# A minibinder on a winged helix-turn-helix regulator

The binder covered a surface built from the helices, strands and loops of a winged helix-turn-helix transcriptional regulator from Aquimarina. Arginine and lysine side chains made much of this surface positively charged. Beside them lay an exposed phenylalanine and a largely nonpolar stretch of strand and loop, rich in valine and proline.

Target sequence: MKKIEENKNLIDELPCGVKTTMSVIGGKWKIRIIYALYLNINRFGVMHRHINNISKKMLTDSLRELEADGIIHRKVYAEVPPRVEYSLTELGKSLNKIINELNDWGLKNRHELIDQDNIKE

Starting minibinder, 68 residues: PPLTIEQLIVPAVADAQAKDPDFDFDDQVQPSDKPLVLAWLRAFLDSPEGREKYGDSREEFEKYAAEQ

Predicted complex (target, then binder):
Amino acid sequence: MKKIEENKNLIDELPCGVKTTMSVIGGKWKIRIIYALYLNINRFGVMHRHINNISKKMLTDSLRELEADGIIHRKVYAEVPPRVEYSLTELGKSLNKIINELNDWGLKNRHELIDQDNIKE
Amino acid sequence: PPLTIEQLIVPAVADAQAKDPDFDFDDQVQPSDKPLVLAWLRAFLDSPEGREKYGDSREEFEKYAAEQ
Repeated sequence: MKKIEENKNLIDELPCGVKTTMSVIGGKWKIRIIYALYLNINRFGVMHRHINNISKKMLTDSLRELEADGIIHRKVYAEVPPRVEYSLTELGKSLNKIINELNDWGLKNRHELIDQDNIKE
Repeated sequence: PPLTIEQLIVPAVADAQAKDPDFDFDDQVQPSDKPLVLAWLRAFLDSPEGREKYGDSREEFEKYAAEQ
């Protein structure tokens, strides 16, 4: 009883780093936005066109959360109309290796994942 | 009837996109952005389209801008 409960609590705590990471970059959109910025796609309208199926509201909310978490920086140029560009902070850039590995794994395995989803459905 | 600031953004965005198709207005209007947004909307109201179609909104716009 005590060993099982202690092991259960230890298991629940073991992924704390992954849980922290997912709290920052989790969901459908944030990783894709960070990847877009890595590729120098840094204006709102261009991101909206390149990230399929993201609504303007979802993009706005995601950018705001990423900025609040210190992952991106928003710079406003005093022009008429104002020009806004986003960039990765040093913390945001530190995610690039992780995101590249996720991308590589996804590209390598996407045909298998689609087939498994179809089989279950 | 005169348009609100938020309503004026719609035609102002369309005008800006005619000149820069990559332009889009994001909903993140922070307090520090407000002077730039107001300058942009004033320039739009001063344009031929702004004077012709939205001239009735100029007084309400300037009242709002003066309160900021």

All structures and outcomes here came from computational models, and experiments might show different effects on binding.

In the starting design, a binder loop ran across the charged surface, pairing D20, D22, D24 and D26 with target R43, R49, K56 and R74, respectively. Binder F23 rested on target P81, while the binder's second helix presented D33, L36 and W40 to the strand and loop. Each variant was compared with the reference, meaning the best design up to that point. Substitutions always refer to the binder.

## The second helix and target R74

D33A was predicted to destabilize the complex. The binder's aspartate had formed a salt bridge with target R74, and with alanine the model could not place the binder reliably. A methyl group offers no charge and little packing surface, which may explain the loss.

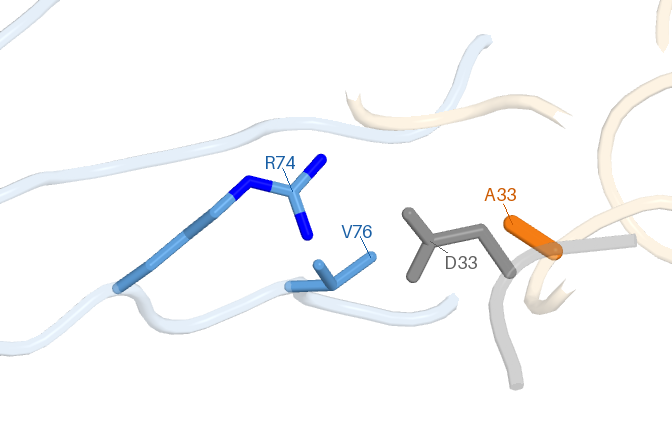
D33A near target R74 and V76, with the old side chain in gray, the new one in orange and target residues in blue. These views use one predicted model apiece and draw its polar contacts as dashes; the text follows the consensus of the predictions, so the two can differ.

D33I ranked about level with the reference and was not kept. Isoleucine gave up the salt bridge but lay against target V76, while binder Q28 lost contact with target T60. Nonpolar packing apparently could compensate for the missing charge pair here.

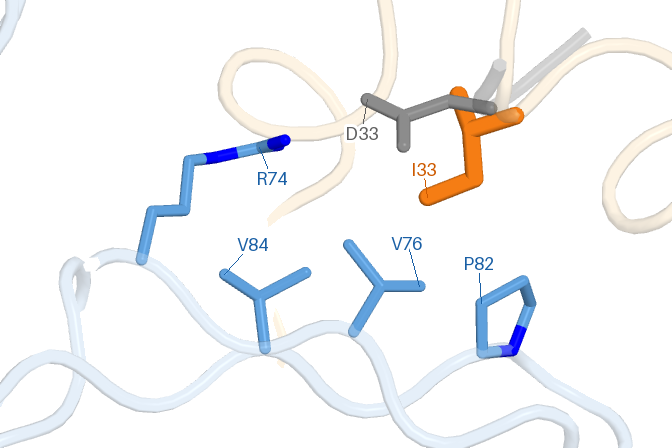
D33I beside target R74, V76, P82 and V84.

F23W+D33E+L36N also left the ranking essentially unchanged. In the binder loop, tryptophan stayed on target P81 and added a hydrogen bond to the backbone of P82, and the backbone of binder P21 gained one to target R49. The longer glutamate reached both target R74 and V76. Asparagine retained the leucine's contacts with target A78 and P82 but lost V76. Gains and losses may have cancelled, and the starting design remained the reference.

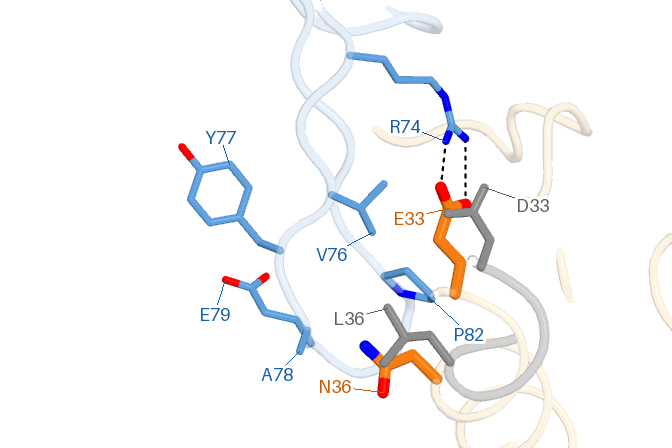
L36N and D33E near target R74, V76, A78 and P82.

## The binder loop and the charged surface

D24N+Q28D+Q30D ranked worse. In the reference, binder D24 had lain on target F44 and paired with K56, Q28 had touched target T60, and Q30 had only grazed target E67 and R74. The variant had no dependable binding pose. Removing a salt bridge or bringing an acid near E67 could have been costly, but the effects could not be separated.

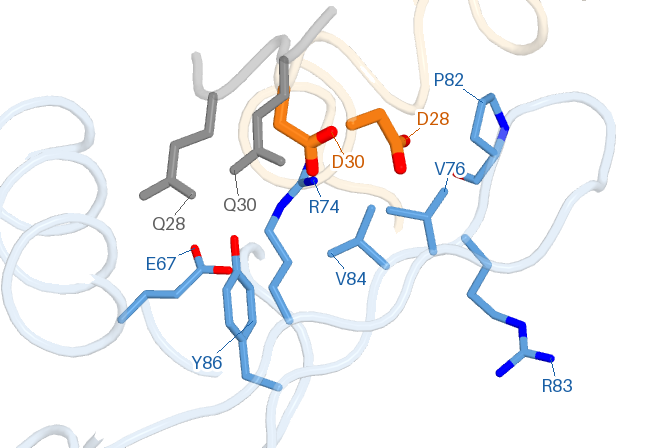
Q28D and Q30D, overlaid on the reference pose, with target E67, R74 and Y86.

F23V+Q28H+D33E was predicted to destabilize the complex. It altered the binder side chains that had met target P81, T60 and R74, and left the binder's position uncertain. Valine cannot cover a proline ring as broadly as phenylalanine does, although that was only one possible cause among the three changes.

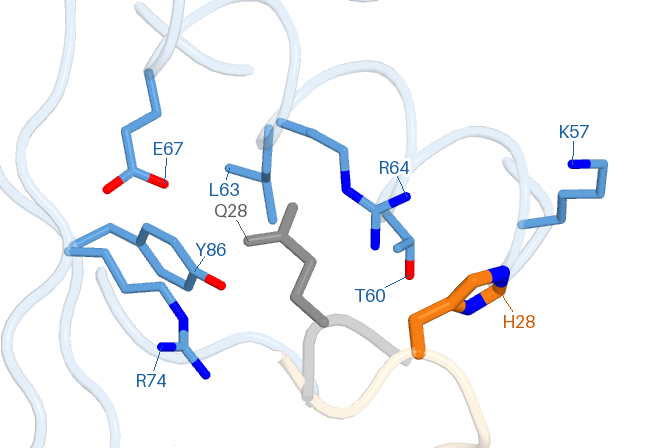
Q28H, overlaid on the reference pose, near target T60, R64 and E67.

D22K+Q30E+D33I ranked far worse, and no credible pose emerged. Binder D22 had contacted target V46 and formed a salt bridge with R49, so lysine would put like charges together, as might glutamate near target E67. Since D33I alone had been tolerated, the other two substitutions, or the combination, were the likelier cause.

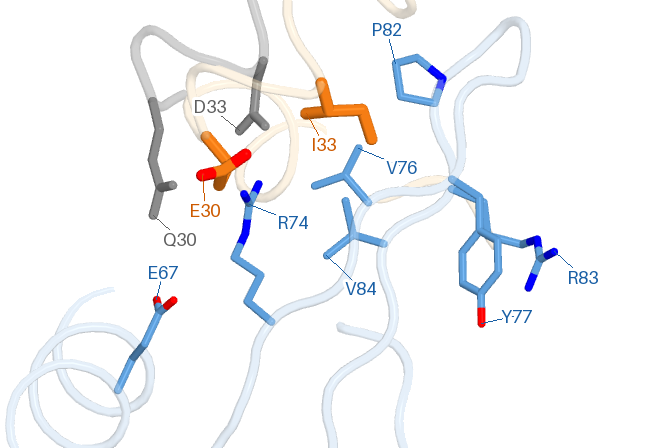
Q30E and D33I, overlaid on the reference pose, with target E67, R74 and V76.

## The nonpolar patch and its borders

With F23R, the model predicted a less stable complex and settled on no clear pose. The phenylalanine had offered target P81 a flat aromatic face. Arginine was probably a poor replacement, being flexible and positively charged on an already basic surface.

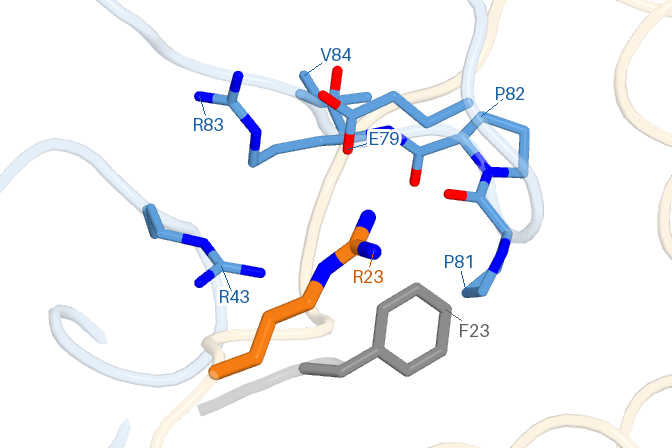
F23R, overlaid on the reference pose, near target R43, P81 and P82.

L36A ranked worse as well. From the binder's second helix, leucine had spanned target V76, A78 and P82. The alanine variant could not be positioned with confidence, suggesting that this side chain needed enough length to reach the patch.

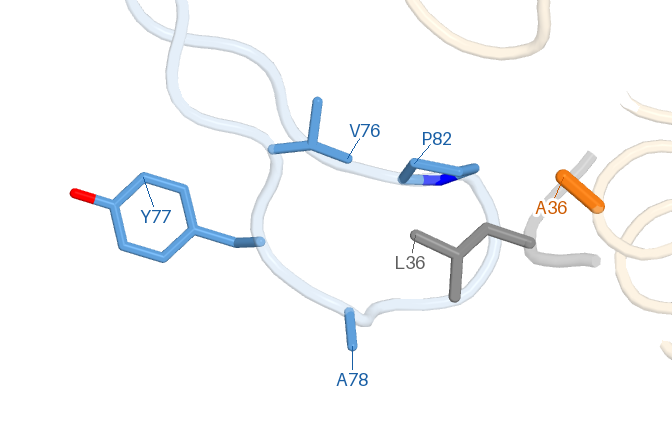
L36A facing target V76, Y77, A78 and P82.

D24N+Q30D+L36K was predicted to destabilize the complex greatly, and its pose was unresolved. It removed the charge that had paired with target K56, placed an acid near E67, and put lysine where leucine had met V76, A78 and P82. Burying a charge against nonpolar groups is generally expensive, but no single substitution could be blamed.

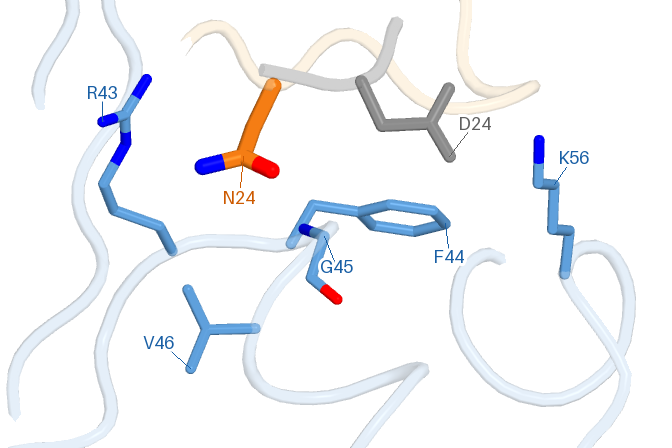
D24N, overlaid on the reference pose, beside target F44, G45 and K56.

F23Y ranked better and became the reference. Tyrosine preserved the ring contact with target P81, extended it to P82, and hydrogen-bonded to the P82 backbone, although binder Q28 left target T60. The added hydroxyl probably helped by supplying a hydrogen-bond donor without sacrificing aromatic packing.

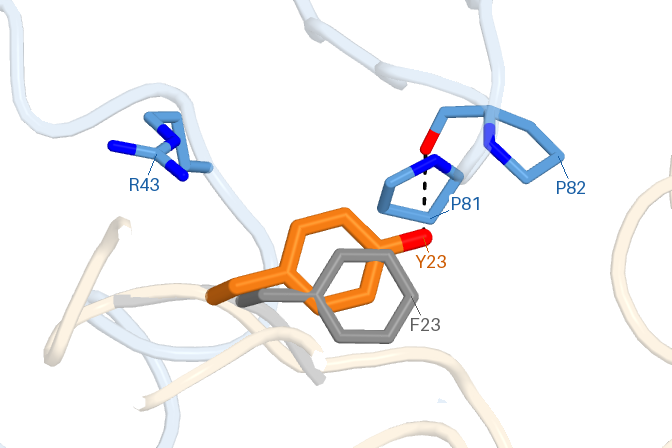
F23Y with target R43, P81 and P82.

## Around target F44 and P81

On the Y23 reference, D24N+D26N+D33E made no appreciable difference to the ranking and was set aside. Binder N24 stayed on target F44 but lost the salt bridge to K56. Position 26 left F44, its asparagine only brushing target R64, R74 and Y86, and binder L36 slipped off target P82.

In return, binder E33 kept the bridge to target R74 and added V76, while binder D22 settled against target G45 with a backbone-to-backbone hydrogen bond. The K56 bridge thus seemed dispensable, at least in this combination.

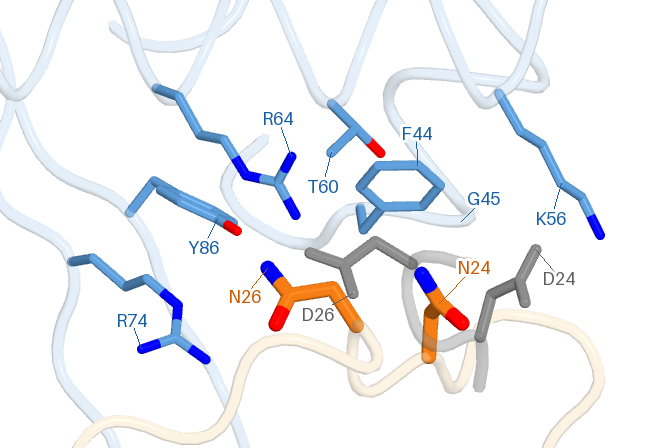
D26N and D24N near target F44, K56, R64 and R74.

A16L ranked far below the reference. This alanine, in the binder's first helix, had sat against target P81, and the leucine variant yielded no trustworthy pose. The larger side chain probably did not fit so close to the target loop.

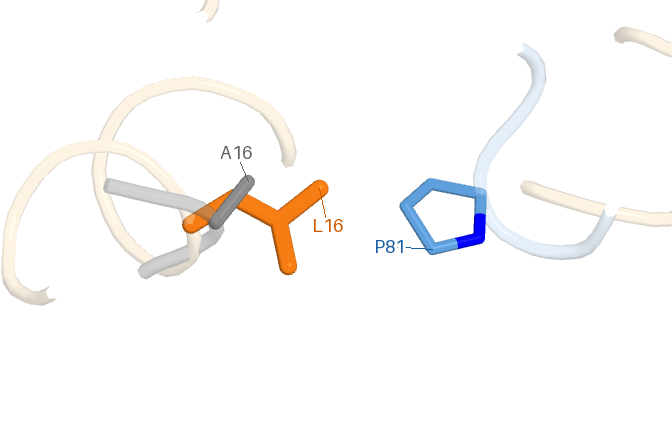
A16L opposite target P81.

A large destabilization of the complex was predicted for Y23P. Proline could reproduce neither the tyrosine's broad contact with target P81 and P82 nor its hydrogen bond, and it may also have distorted the binder loop. As in the other variants lacking an aromatic residue here, the binder's placement was uncertain.

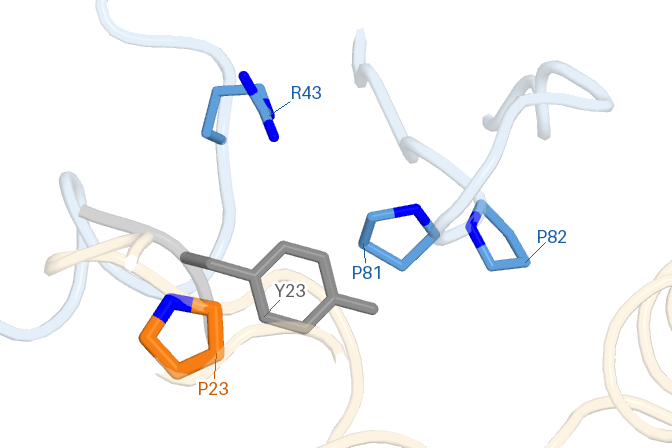
Y23P near target R43, P81 and P82.

## Target R64, E67 and R74, and the binder's first helix

Q30R was predicted to stabilize the complex substantially and became the reference, with Y23 retained. In the preceding reference, this loop glutamine had leaned on target R64. Arginine formed a salt bridge with target E67 and lay along R74, despite coming close to the positive charges of both R64 and R74. Pairing with an acid amid this basic surface apparently outweighed the repulsion. That reading also fitted the poor ranking of every variant with an acid at position 30, though each had carried other changes.

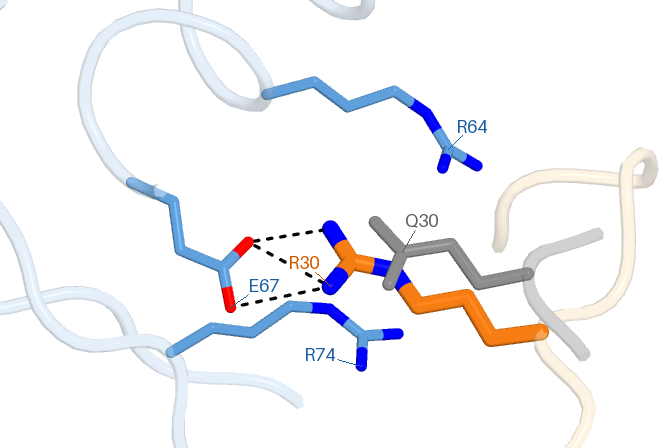
Q30R among target R64, E67 and R74.

Q7E had no clear effect on the ranking and was not adopted. Neither glutamine nor glutamate at this position in the binder's first helix made a persistent contact with the target, so the added charge had no evident partner.

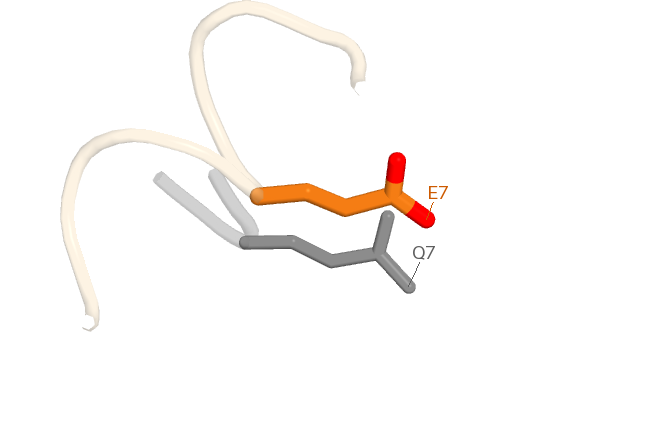
Q7E, with no target residue close enough to be drawn.

## From target F44 to the strands

D26P ranked about the same as the reference, which stayed in place. In that design, binder D26 formed a salt bridge with target R64. Proline exchanged it for packing on target F44, and the backbone of binder Q28 lost its hydrogen bond to R64. The nonpolar contact appeared roughly to offset the polar losses.

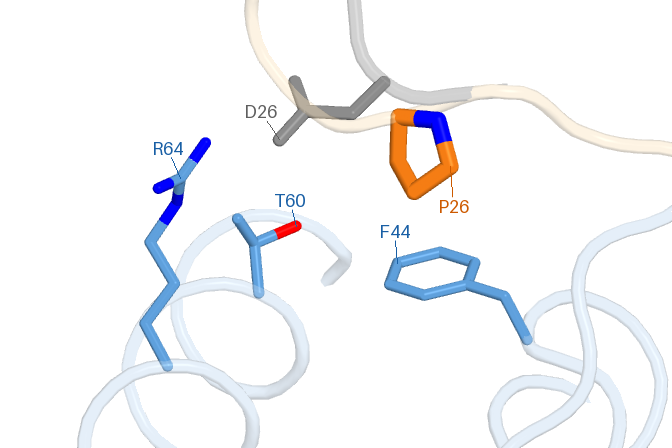
D26P with target F44, T60 and R64.

D33E, this time alone, ranked far worse. Glutamate maintained the salt bridge with target R74 and added contact with V76, while the hydrogen bond from the binder's Q28 backbone to target R64 disappeared. These modest changes did not readily explain so large a drop.

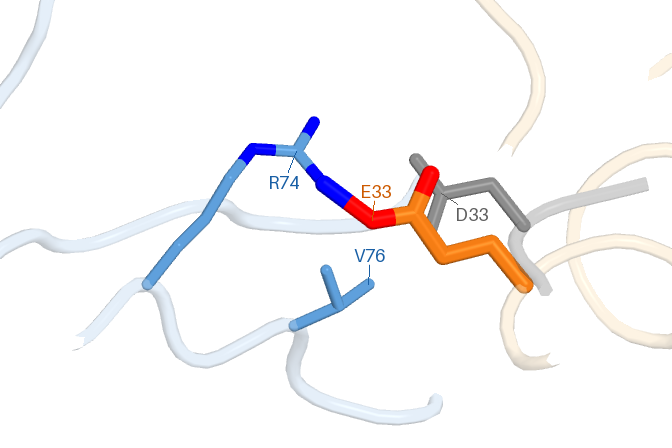
D33E beside target R74 and V76.

D26P+D33E+L36I was predicted to stabilize the complex and replaced the reference. Binder P26 gave up the aspartate's bridge to target R64, but now nestled against F44, V84 and Y86 and accepted a backbone hydrogen bond from R74. Binder E33 met target R74 and V76, and I36 added target Y77 to the leucine's contacts with V76, A78 and P82.

Nearby, binder D27 took over the salt bridge with target R64, and binder F25 gained contact with target V76. Binder R30 no longer approached R64's like charge, though the Q28 backbone bond to R64 was lost and binder W40 left target V80. D26P alone had been neutral, D33E alone strongly unfavorable, and L36I was never tested alone. The gain therefore belonged to the set, perhaps through a joint adjustment of loop and helix.

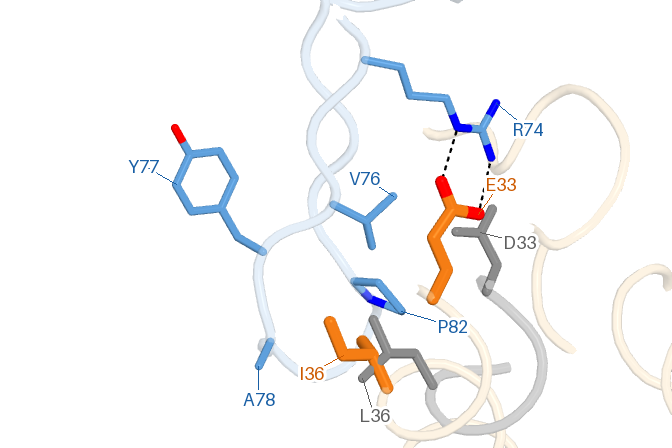
L36I and D33E against target R74, V76, Y77, A78 and P82.

## The interface as a whole

The best design overall carried F23Y+D26P+Q30R+D33E+L36I. It ranked far better than the starting design, and its interface was predicted with confidence.

Final sequence: PPLTIEQLIVPAVADAQAKDPDYDFPDQVRPSEKPIVLAWLRAFLDSPEGREKYGDSREEFEKYAAEQ

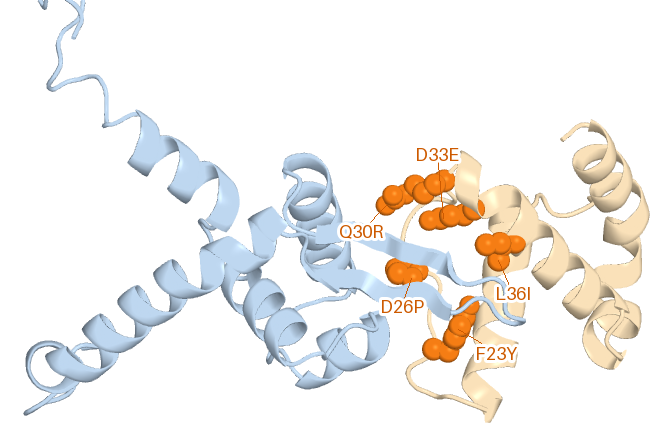
The whole final complex, with the target in pale blue, the binder in pale orange and the side chains that differ from the start as orange spheres.

The predictions favored close packing around target P81 and P82: a small residue at binder position 16 and an aromatic one at 23, preferably tyrosine, which could also bond to the target backbone. Binder F25 and W40 completed this cover, though neither was varied. Leucine or isoleucine at 36 suited the adjoining patch around target V76 and A78.

On the charged surface, the modelled interface matched binder D20, D22, D24 and D27 to target R43, R49, K56 and R64, and it particularly favored arginine at 30 opposite target E67. Binder positions 26 and 33 depended on context. Proline against target F44 and glutamate against R74 were part of an improvement only when combined with I36.

The predictions argued against bulk at binder position 16, loss of the aromatic ring at 23, alanine at 33 or 36, and glutamate at 33 on its own. Less certainly, because the evidence came from combined substitutions, they also disfavored lysine at 22 or 36 and an acid at 30.